User: The target is the NTP pyrophosphohydrolase MazG putative catalytic core domain-containing protein from Candidatus Glassbacteria.

Target sequence: MSLFEENEEILEELEGVEHRLEKVKLEGADSAPPEEKEAIALEIKRCITRLAANVEASQGDVQTLGGAVVLADLLEVLKRYSDIFQIPQLDLRLASLEEMWEKSR

Starting binder: MFAKYKRFFERILKKIRRAEDEEDREAYLKIAEILIKEMEAEEDEFSEEDREQLKEFKEILEELKKQ

In silico complex, binder last:
Amino acid sequence: MSLFEENEEILEELEGVEHRLEKVKLEGADSAPPEEKEAIALEIKRCITRLAANVEASQGDVQTLGGAVVLADLLEVLKRYSDIFQIPQLDLRLASLEEMWEKSR
Amino acid sequence: MFAKYKRFFERILKKIRRAEDEEDREAYLKIAEILIKEMEAEEDEFSEEDREQLKEFKEILEELKKQ
């Protein structure tokens, strides 16, 4: 599978995560079972790992073949997750992604 | 493939329109420009219809830059 196709798959997964987060926000974060919160976190972490692998495969170039779009989307999703669930653990990963983002600007 | 570029470009347009922070908006505009350049580099392989869509994407981006 090409880097372009891998980045497209990540984007699709992030669109799904966005949908789940919007539903949780509308229903109230306290009404979400702990399993849903953890499942969403796991999917975000998978997306982070997959993007990092694609950036490494492109020799550190995050901007090529849709990678910058994926990074922008992932940062937004991660911030929404943290706002909705008030979880600092994903905030630590946010700093790493923001560094990557600043490097690509 | 133009279809994949279209998906990425439409996604970044959505981010540009929803951006609340001007620094984020400017970064999204730069990403959109990079996608346009990538599409232009492969334009010879696109259909006539896809080239027209690319032209429309360029026009949309120029309008968003004026805002």
């Amino acid at each position: 599978m090409s880097l372009f196709e891998e980045n497209e798959e990540i984007l699709e997964e992030l669109e799904g995560v966005e949908h789940r987060l919007e539903k949780v926000k509308l229903e109230g974060a306290d009404s979400a079972p702990p399993e849903e919160k953890e499942a969403i976190a796991l999917e975000i972490k998978r997306c982070i790992t997959r993007l990092a692998a694609n950036v490494e495969a492109s020799q550190g170039d995050v901007q090529t073949l849709g990678g910058a779009v994926v990074l922008a989307d992932l940062l937004e999703v991660l911030k929404r997750y943290s706002d909705i669930f008030q979880i600092p653990q994903l905030d630590l990963r946010l700093a790493s992604l923001e560094e990557m983002w600043e490097k690509s600007r | 493939m133009f279809a994949k570029y279209k998906r990425f470009f439409e996604r970044i347009l959505k981010k540009i329109r929803r951006a609340e922070d001007e620094e984020d908006r400017e970064a999204y505009l730069k990403i959109a420009e990079i996608l346009i350049k990538e599409m232009e580099a492969e334009e010879d392989e696109f259909s006539e219809e896809d080239r027209e869509q690319l032209k429309e994407f360029k026009e949309i981006l120029e309008e968003l830059k004026k805002q």

Model: All structures and changes in binding described here are computed predictions, not measurements.

User: What does Arg11→Met/Glu38→Ala do to the binder?

Model: It is predicted to weaken binding sharply, leaving no reliable pose. Arg11, in the binder's first helix, lies against target Leu11 and Val69 and forms salt bridges with Glu18 and Asp73. Methionine keeps the greasy stem but lacks the charge. In the second helix, alanine cannot make Glu38's hydrogen bond to the target's Leu65 backbone. Either loss could matter.

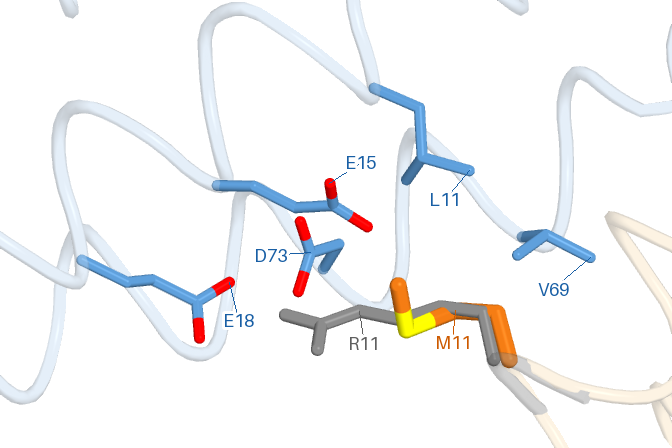
Arg11→Met near target Leu11, Glu18, Val69 and Asp73, with the old side chain gray, the new one orange and target residues blue. In every panel, a dashed line is a polar contact in that particular model; the text counts only contacts that most of the models share.

User: And Arg7→Asn/Arg11→Leu/Glu23→Ala/Glu38→Asp?

Model: Predicted binding is again much weaker, with no dependable placement. Binder Arg7 pairs with target Glu8, Glu12 and Glu15, so replacing both arginines probably leaves this acidic surface short of partners. Glu23 only grazes target Arg105, while the shorter Asp38 may not reach the target's backbone.

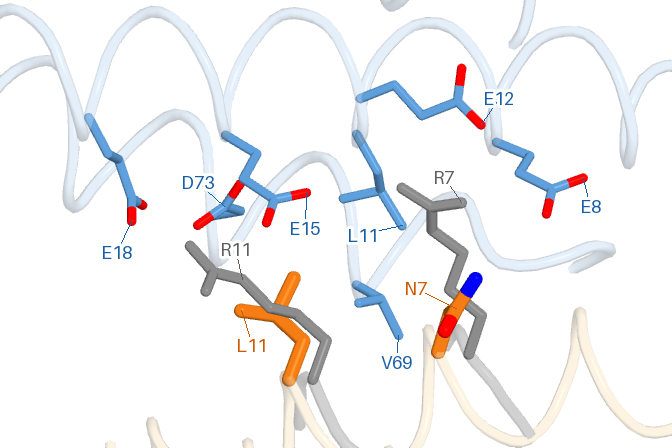
Arg11→Leu and Arg7→Asn near target Glu8, Glu12, Glu15, Glu18 and Asp73.

User: What about Phe8→Asn/Arg11→Tyr?

Model: The pair is predicted to weaken binding greatly, and the pose becomes uncertain. Binder Phe8 nestles among target Phe4, Asn7, Glu8, Leu11, Gly66 and Val69. Small, polar asparagine is a poor substitute for that ring, and tyrosine lacks Arg11's charge.

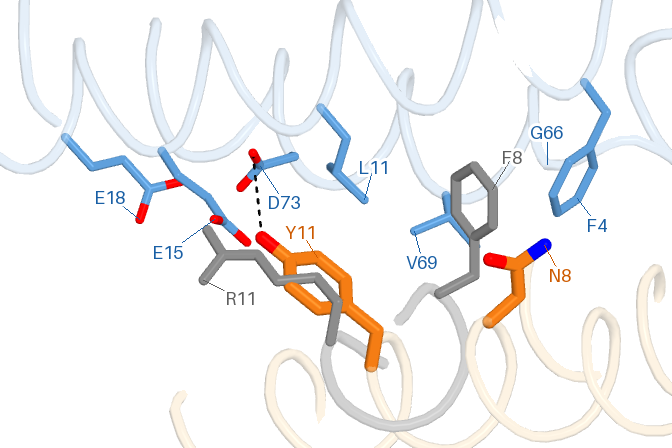
Phe8→Asn and Arg11→Tyr near target Phe4, Leu11, Glu18, Val69 and Asp73.

User: How does Lys4→Pro/Arg25→Phe fare?

Model: Predicted binding is essentially unchanged, so the starting design remains the incumbent. Proline rests against target Phe4 and Glu8 as lysine does, and is perhaps tolerated because it sits in the helix's first turn. Position 25 has no lasting target contact either way. Binder Lys30 gains a hydrogen bond to the target's Arg105 backbone, without evident benefit.

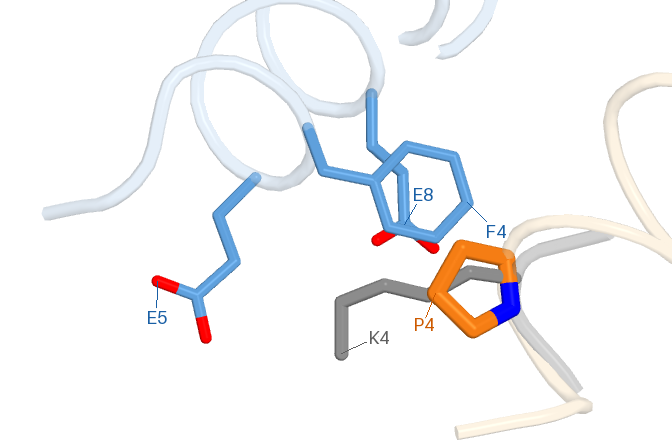
Lys4→Pro near target Phe4, Glu5 and Glu8.

User: And Lys4→Thr/Glu43→Lys?

Model: This variant is predicted to strengthen binding and becomes the incumbent. Binder Thr4 keeps the contacts with target Phe4 and Glu8 and adds a hydrogen bond to Glu8, a plausible source of the gain. Position 43, in the second helix, stays clear of the target, though a more positive charge could also help against an acidic partner.

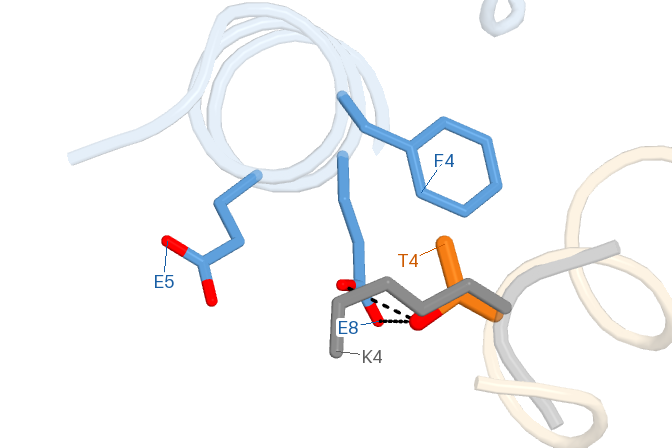
Lys4→Thr near target Phe4, Glu5 and Glu8.

User: What follows from Thr4→Lys/Phe8→Thr/Lys30→Gln/Ile31→Arg?

Model: Binding is predicted to weaken severely, with no trustworthy pose. The mutations remove the binder's Thr4 hydroxyl and Phe8 ring, and put a charge where Ile31, in the second helix, meets target Ala68 and Trp101. Lys30 only skims target Arg105, so the lost hydrophobic contacts are likelier causes.

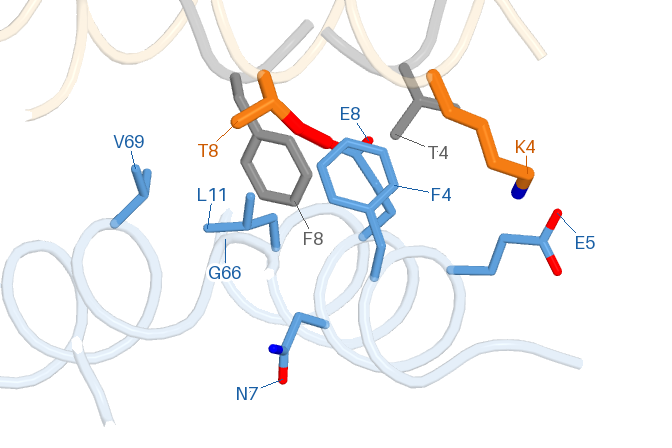
Phe8→Thr and Thr4→Lys near target Phe4, Glu8, Leu11 and Val69.

User: What about Lys15→Leu/Glu23→Asp/Glu26→Arg/Leu64→Ala?

Model: These are predicted to strengthen binding greatly, and all carry forward into the new incumbent. In the first helix, Leu15 gives up lysine's salt bridges to target Asp73 and Glu76 and instead lies against Ala72, Asp73 and Glu76. Binder Arg18 also settles against target Arg80. Leucine may cover the small alanine and the acids' carbon stems at less cost than burying a charge. Asp23 still only brushes target Arg105, and positions 26 and 64 make no steady contact. Leu15 is thus the likeliest contributor, though it is not tested alone.

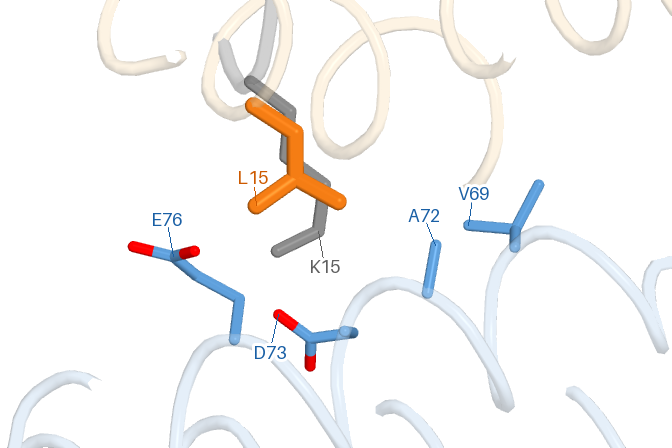
Lys15→Leu near target Val69, Ala72, Asp73 and Glu76.

User: And Phe8→Tyr/Arg18→Glu/Ile31→Val/Ile34→Glu?

Model: The prediction is much weaker binding. Binder Tyr8 keeps the ring's contacts and adds hydrogen bonds to the backbone of target Phe4 and Glu8. At binder position 18, glutamate trades a salt bridge with target Glu18 for one with Arg80, while binder Lys14 takes up target Glu18, close to Arg80's like charge. The smaller Val31 still touches target Ala68 and Trp101, but Glu34 loses Gln63. The new polar contacts may not repay a buried hydroxyl or thinner packing.

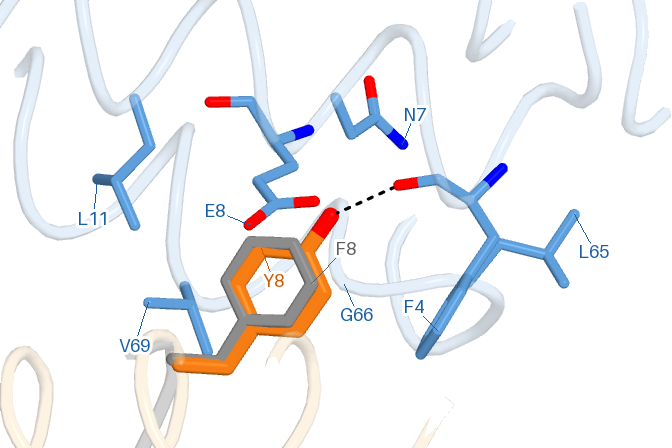
Phe8→Tyr near target Phe4, Glu8, Leu11 and Val69.

User: How about Thr4→Ile/Glu10→Asp/Leu15→Lys/Ile34→Phe?

Model: They are predicted to weaken binding substantially. Ile4 cannot hydrogen bond to target Glu8. Lys15 regains its salt bridges but lies against only target Ala72, and binder Arg18 no longer rests on Arg80. Phe34 reaches target Thr64 as well as Gln63, and position 10 stays off the target. The result fits a preference for Thr4 and Leu15 without separating them.

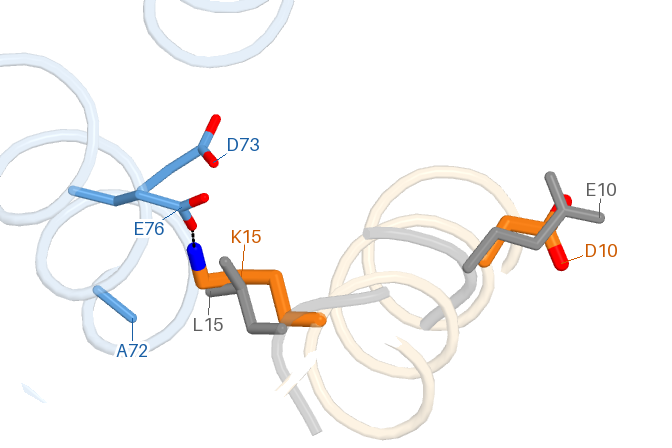
Leu15→Lys and Glu10→Asp, with target Ala72, Asp73 and Glu76.

User: What does Tyr5→Phe/Asp24→Glu/Ile34→Asn/Glu38→Gly do?

Model: It is predicted to weaken binding markedly. The incumbent's Asp24, in the second helix, hydrogen bonds to target Trp101 and pairs with Arg105. The longer glutamate loses both and merely brushes Lys79, suggesting that reach matters here. Binder Ala27 also loses target Arg105, and Arg18 stops leaning on Arg80. Phe5 keeps target Phe4, and Asn34 swaps packing for a hydrogen bond with Gln63. Gly38 drops faint contacts around target Thr64 and may loosen the helix.

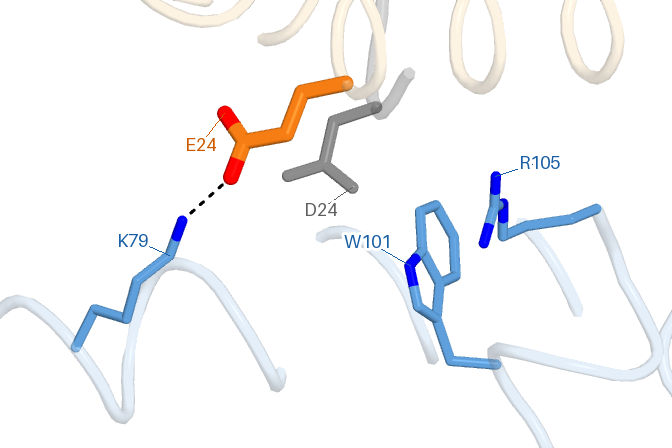
Asp24→Glu near target Lys79, Trp101 and Arg105.

User: And Ile16→Ala/Arg25→Phe?

Model: Predicted binding holds about level, and the incumbent stays. Neither binder position engages the target before or after. Binder Ile12 gains contact with target Val69, while Arg18 ceases to rest on Arg80, so that arginine contact seems dispensable.

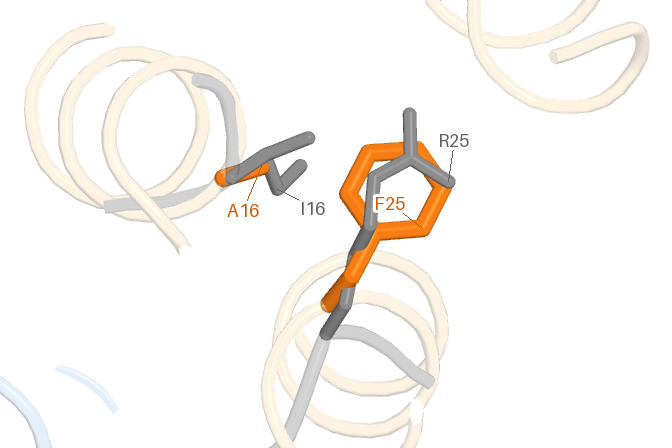
Ile16→Ala and Arg25→Phe, with no target residue close enough to draw.

User: What about Tyr5→Met/Phe8→Met?

Model: This pair is predicted to weaken binding considerably. Binder Met5 still touches target Phe4, and Met8 keeps most of the ring's neighbours but loses target Leu11. Flexible chains probably fill this patch less well than flat, rigid rings.

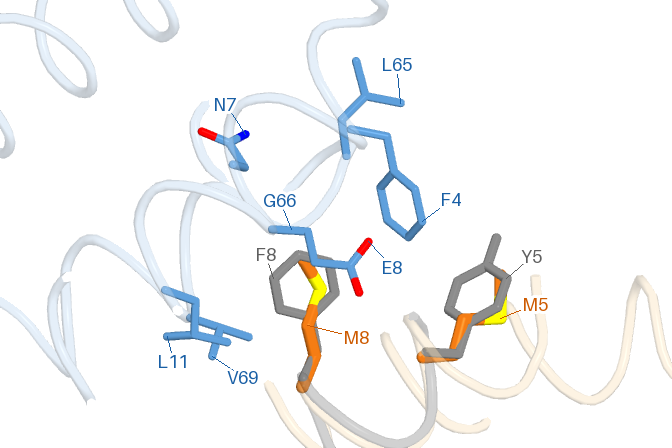
Phe8→Met and Tyr5→Met near target Phe4, Leu11, Gly66 and Val69.

User: And Phe8→Ile/Glu38→Trp?

Model: Much weaker binding is predicted, with no convincing pose. Branched isoleucine may not span the hollow between target Phe4 and Val69 that binder Phe8 occupies. Bulky tryptophan could also crowd the target's Gln63 to Leu65 loop, which Glu38 only skims.

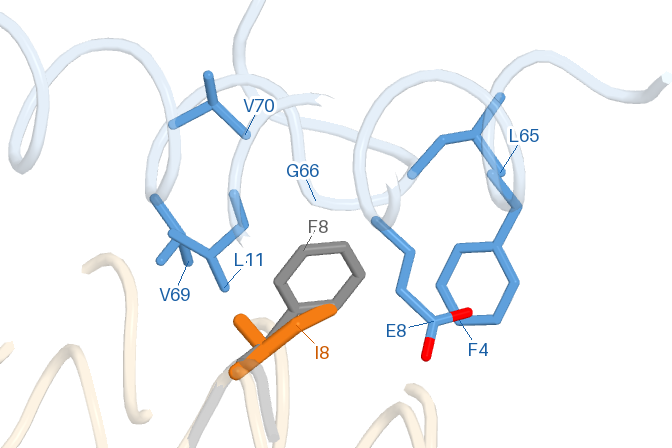
Phe8→Ile laid onto the incumbent's pose, near target Phe4, Leu11, Gly66 and Val69.

User: How does Met1→His/Thr4→Val/Phe8→Tyr/Arg18→His fare?

Model: It is predicted to weaken binding by a wide margin. Val4 has threonine's shape but loses the hydrogen bond to target Glu8. His18 loses target Glu18 and Arg80, and binder Leu15 slips off Asp73. Tyr8 again adds backbone hydrogen bonds, while position 1 just grazes target Phe4 either way. Both Tyr8 variants also replace Arg18, so tyrosine's own effect is unresolved.

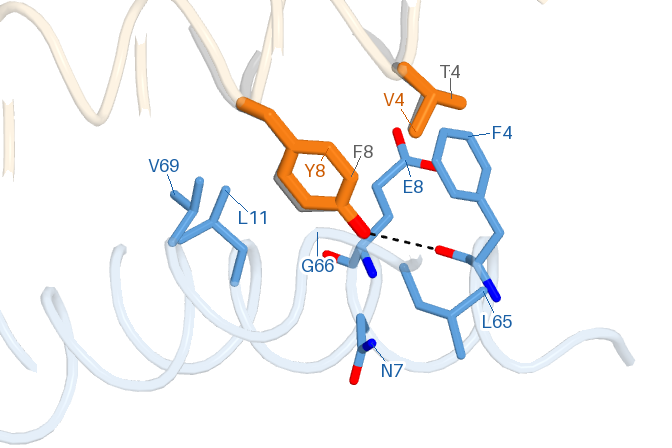
Phe8→Tyr and Thr4→Val near target Phe4, Glu8, Leu11 and Val69.

User: What about Thr4→Pro/Leu15→Lys/Asp23→Glu/Arg25→Phe?

Model: Here predicted binding weakens steeply. Lys15 recovers its salt bridges and Glu23 forms one with target Arg105, while Phe25 stays off the target. But Pro4 lacks the hydrogen bond to target Glu8, binder Arg11 lies less closely on Asp73, and Arg18 loses target Glu18 and Arg80. Lys15 may be competing with the neighbouring arginines for the same acidic patch.

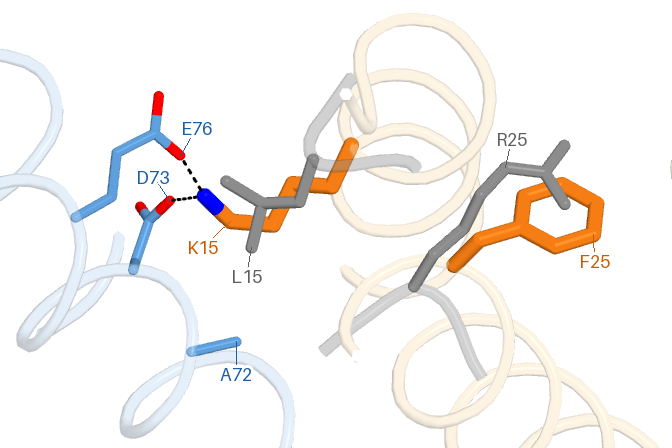
Leu15→Lys and Arg25→Phe, with target Ala72, Asp73 and Glu76.

User: And Thr4→Asn/Tyr5→Ile/Arg11→Asn/Leu15→His?

Model: The variant is predicted to weaken binding drastically, and its placement is unreliable. Binder Asn11 lacks the length and charge to pair with target Glu18 and Asp73, and His15 puts a polar ring over Ala72. The binder's contacts with target Phe4 and Glu8 may suffer too, so no single cause can be assigned.

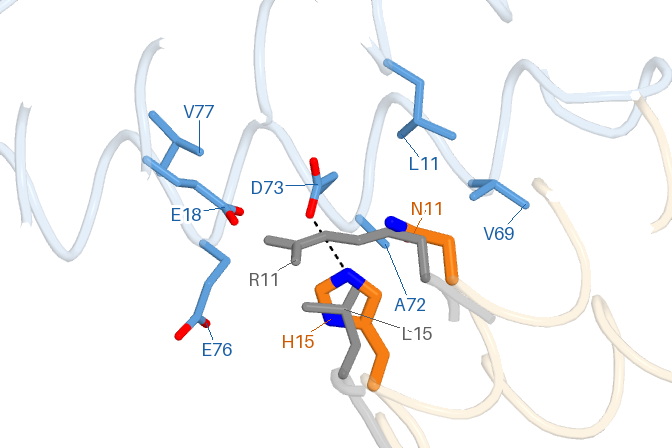
Arg11→Asn and Leu15→His near target Glu18, Ala72, Asp73 and Glu76.

User: Which design is best overall?

Model: It is the incumbent carrying Lys4→Thr/Lys15→Leu/Glu23→Asp/Glu26→Arg/Glu43→Lys/Leu64→Ala, predicted to bind much more strongly than the start, with a confidently modelled interface.

Final sequence: MFATYKRFFERILKLIRRAEDEDDRRAYLKIAEILIKEMEAEKDEFSEEDREQLKEFKEILEEAKKQ

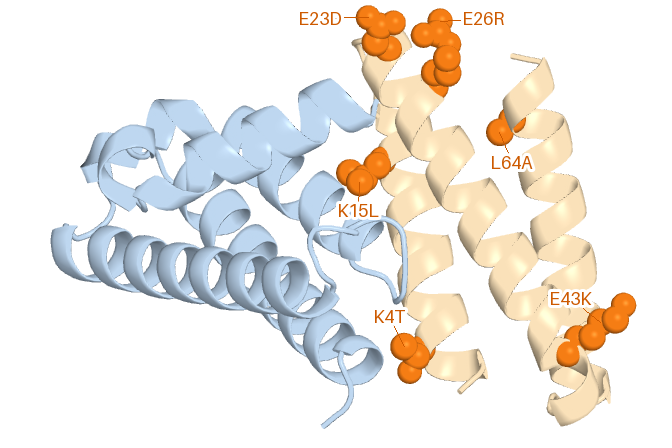
The final complex, with the target pale blue, the binder pale orange and side chains that differ from the start as orange spheres.

User: What does this target want from a binder?

Model: Along the binder's first helix, the predictions favor phenylalanine at 8 against target Phe4, Leu11 and Val69, with arginines at 7, 11 and 18 meeting the target's acids. They also favor threonine at 4, hydrogen bonding to target Glu8, and leucine at 15 over Ala72.

On the second helix, they favor the short Asp24 beside target Trp101 and Arg105, with Ala27, Tyr28 and Ile31 around the tryptophan and Ile34 against Gln63. Binder positions 16 and 25 appear tolerant.

Because mutations come in groups, each preference is an inference. The predictions argue against shrinking Phe8, removing Arg11's charge, lengthening Asp24, or trading close hydrophobic contact for extra salt bridges.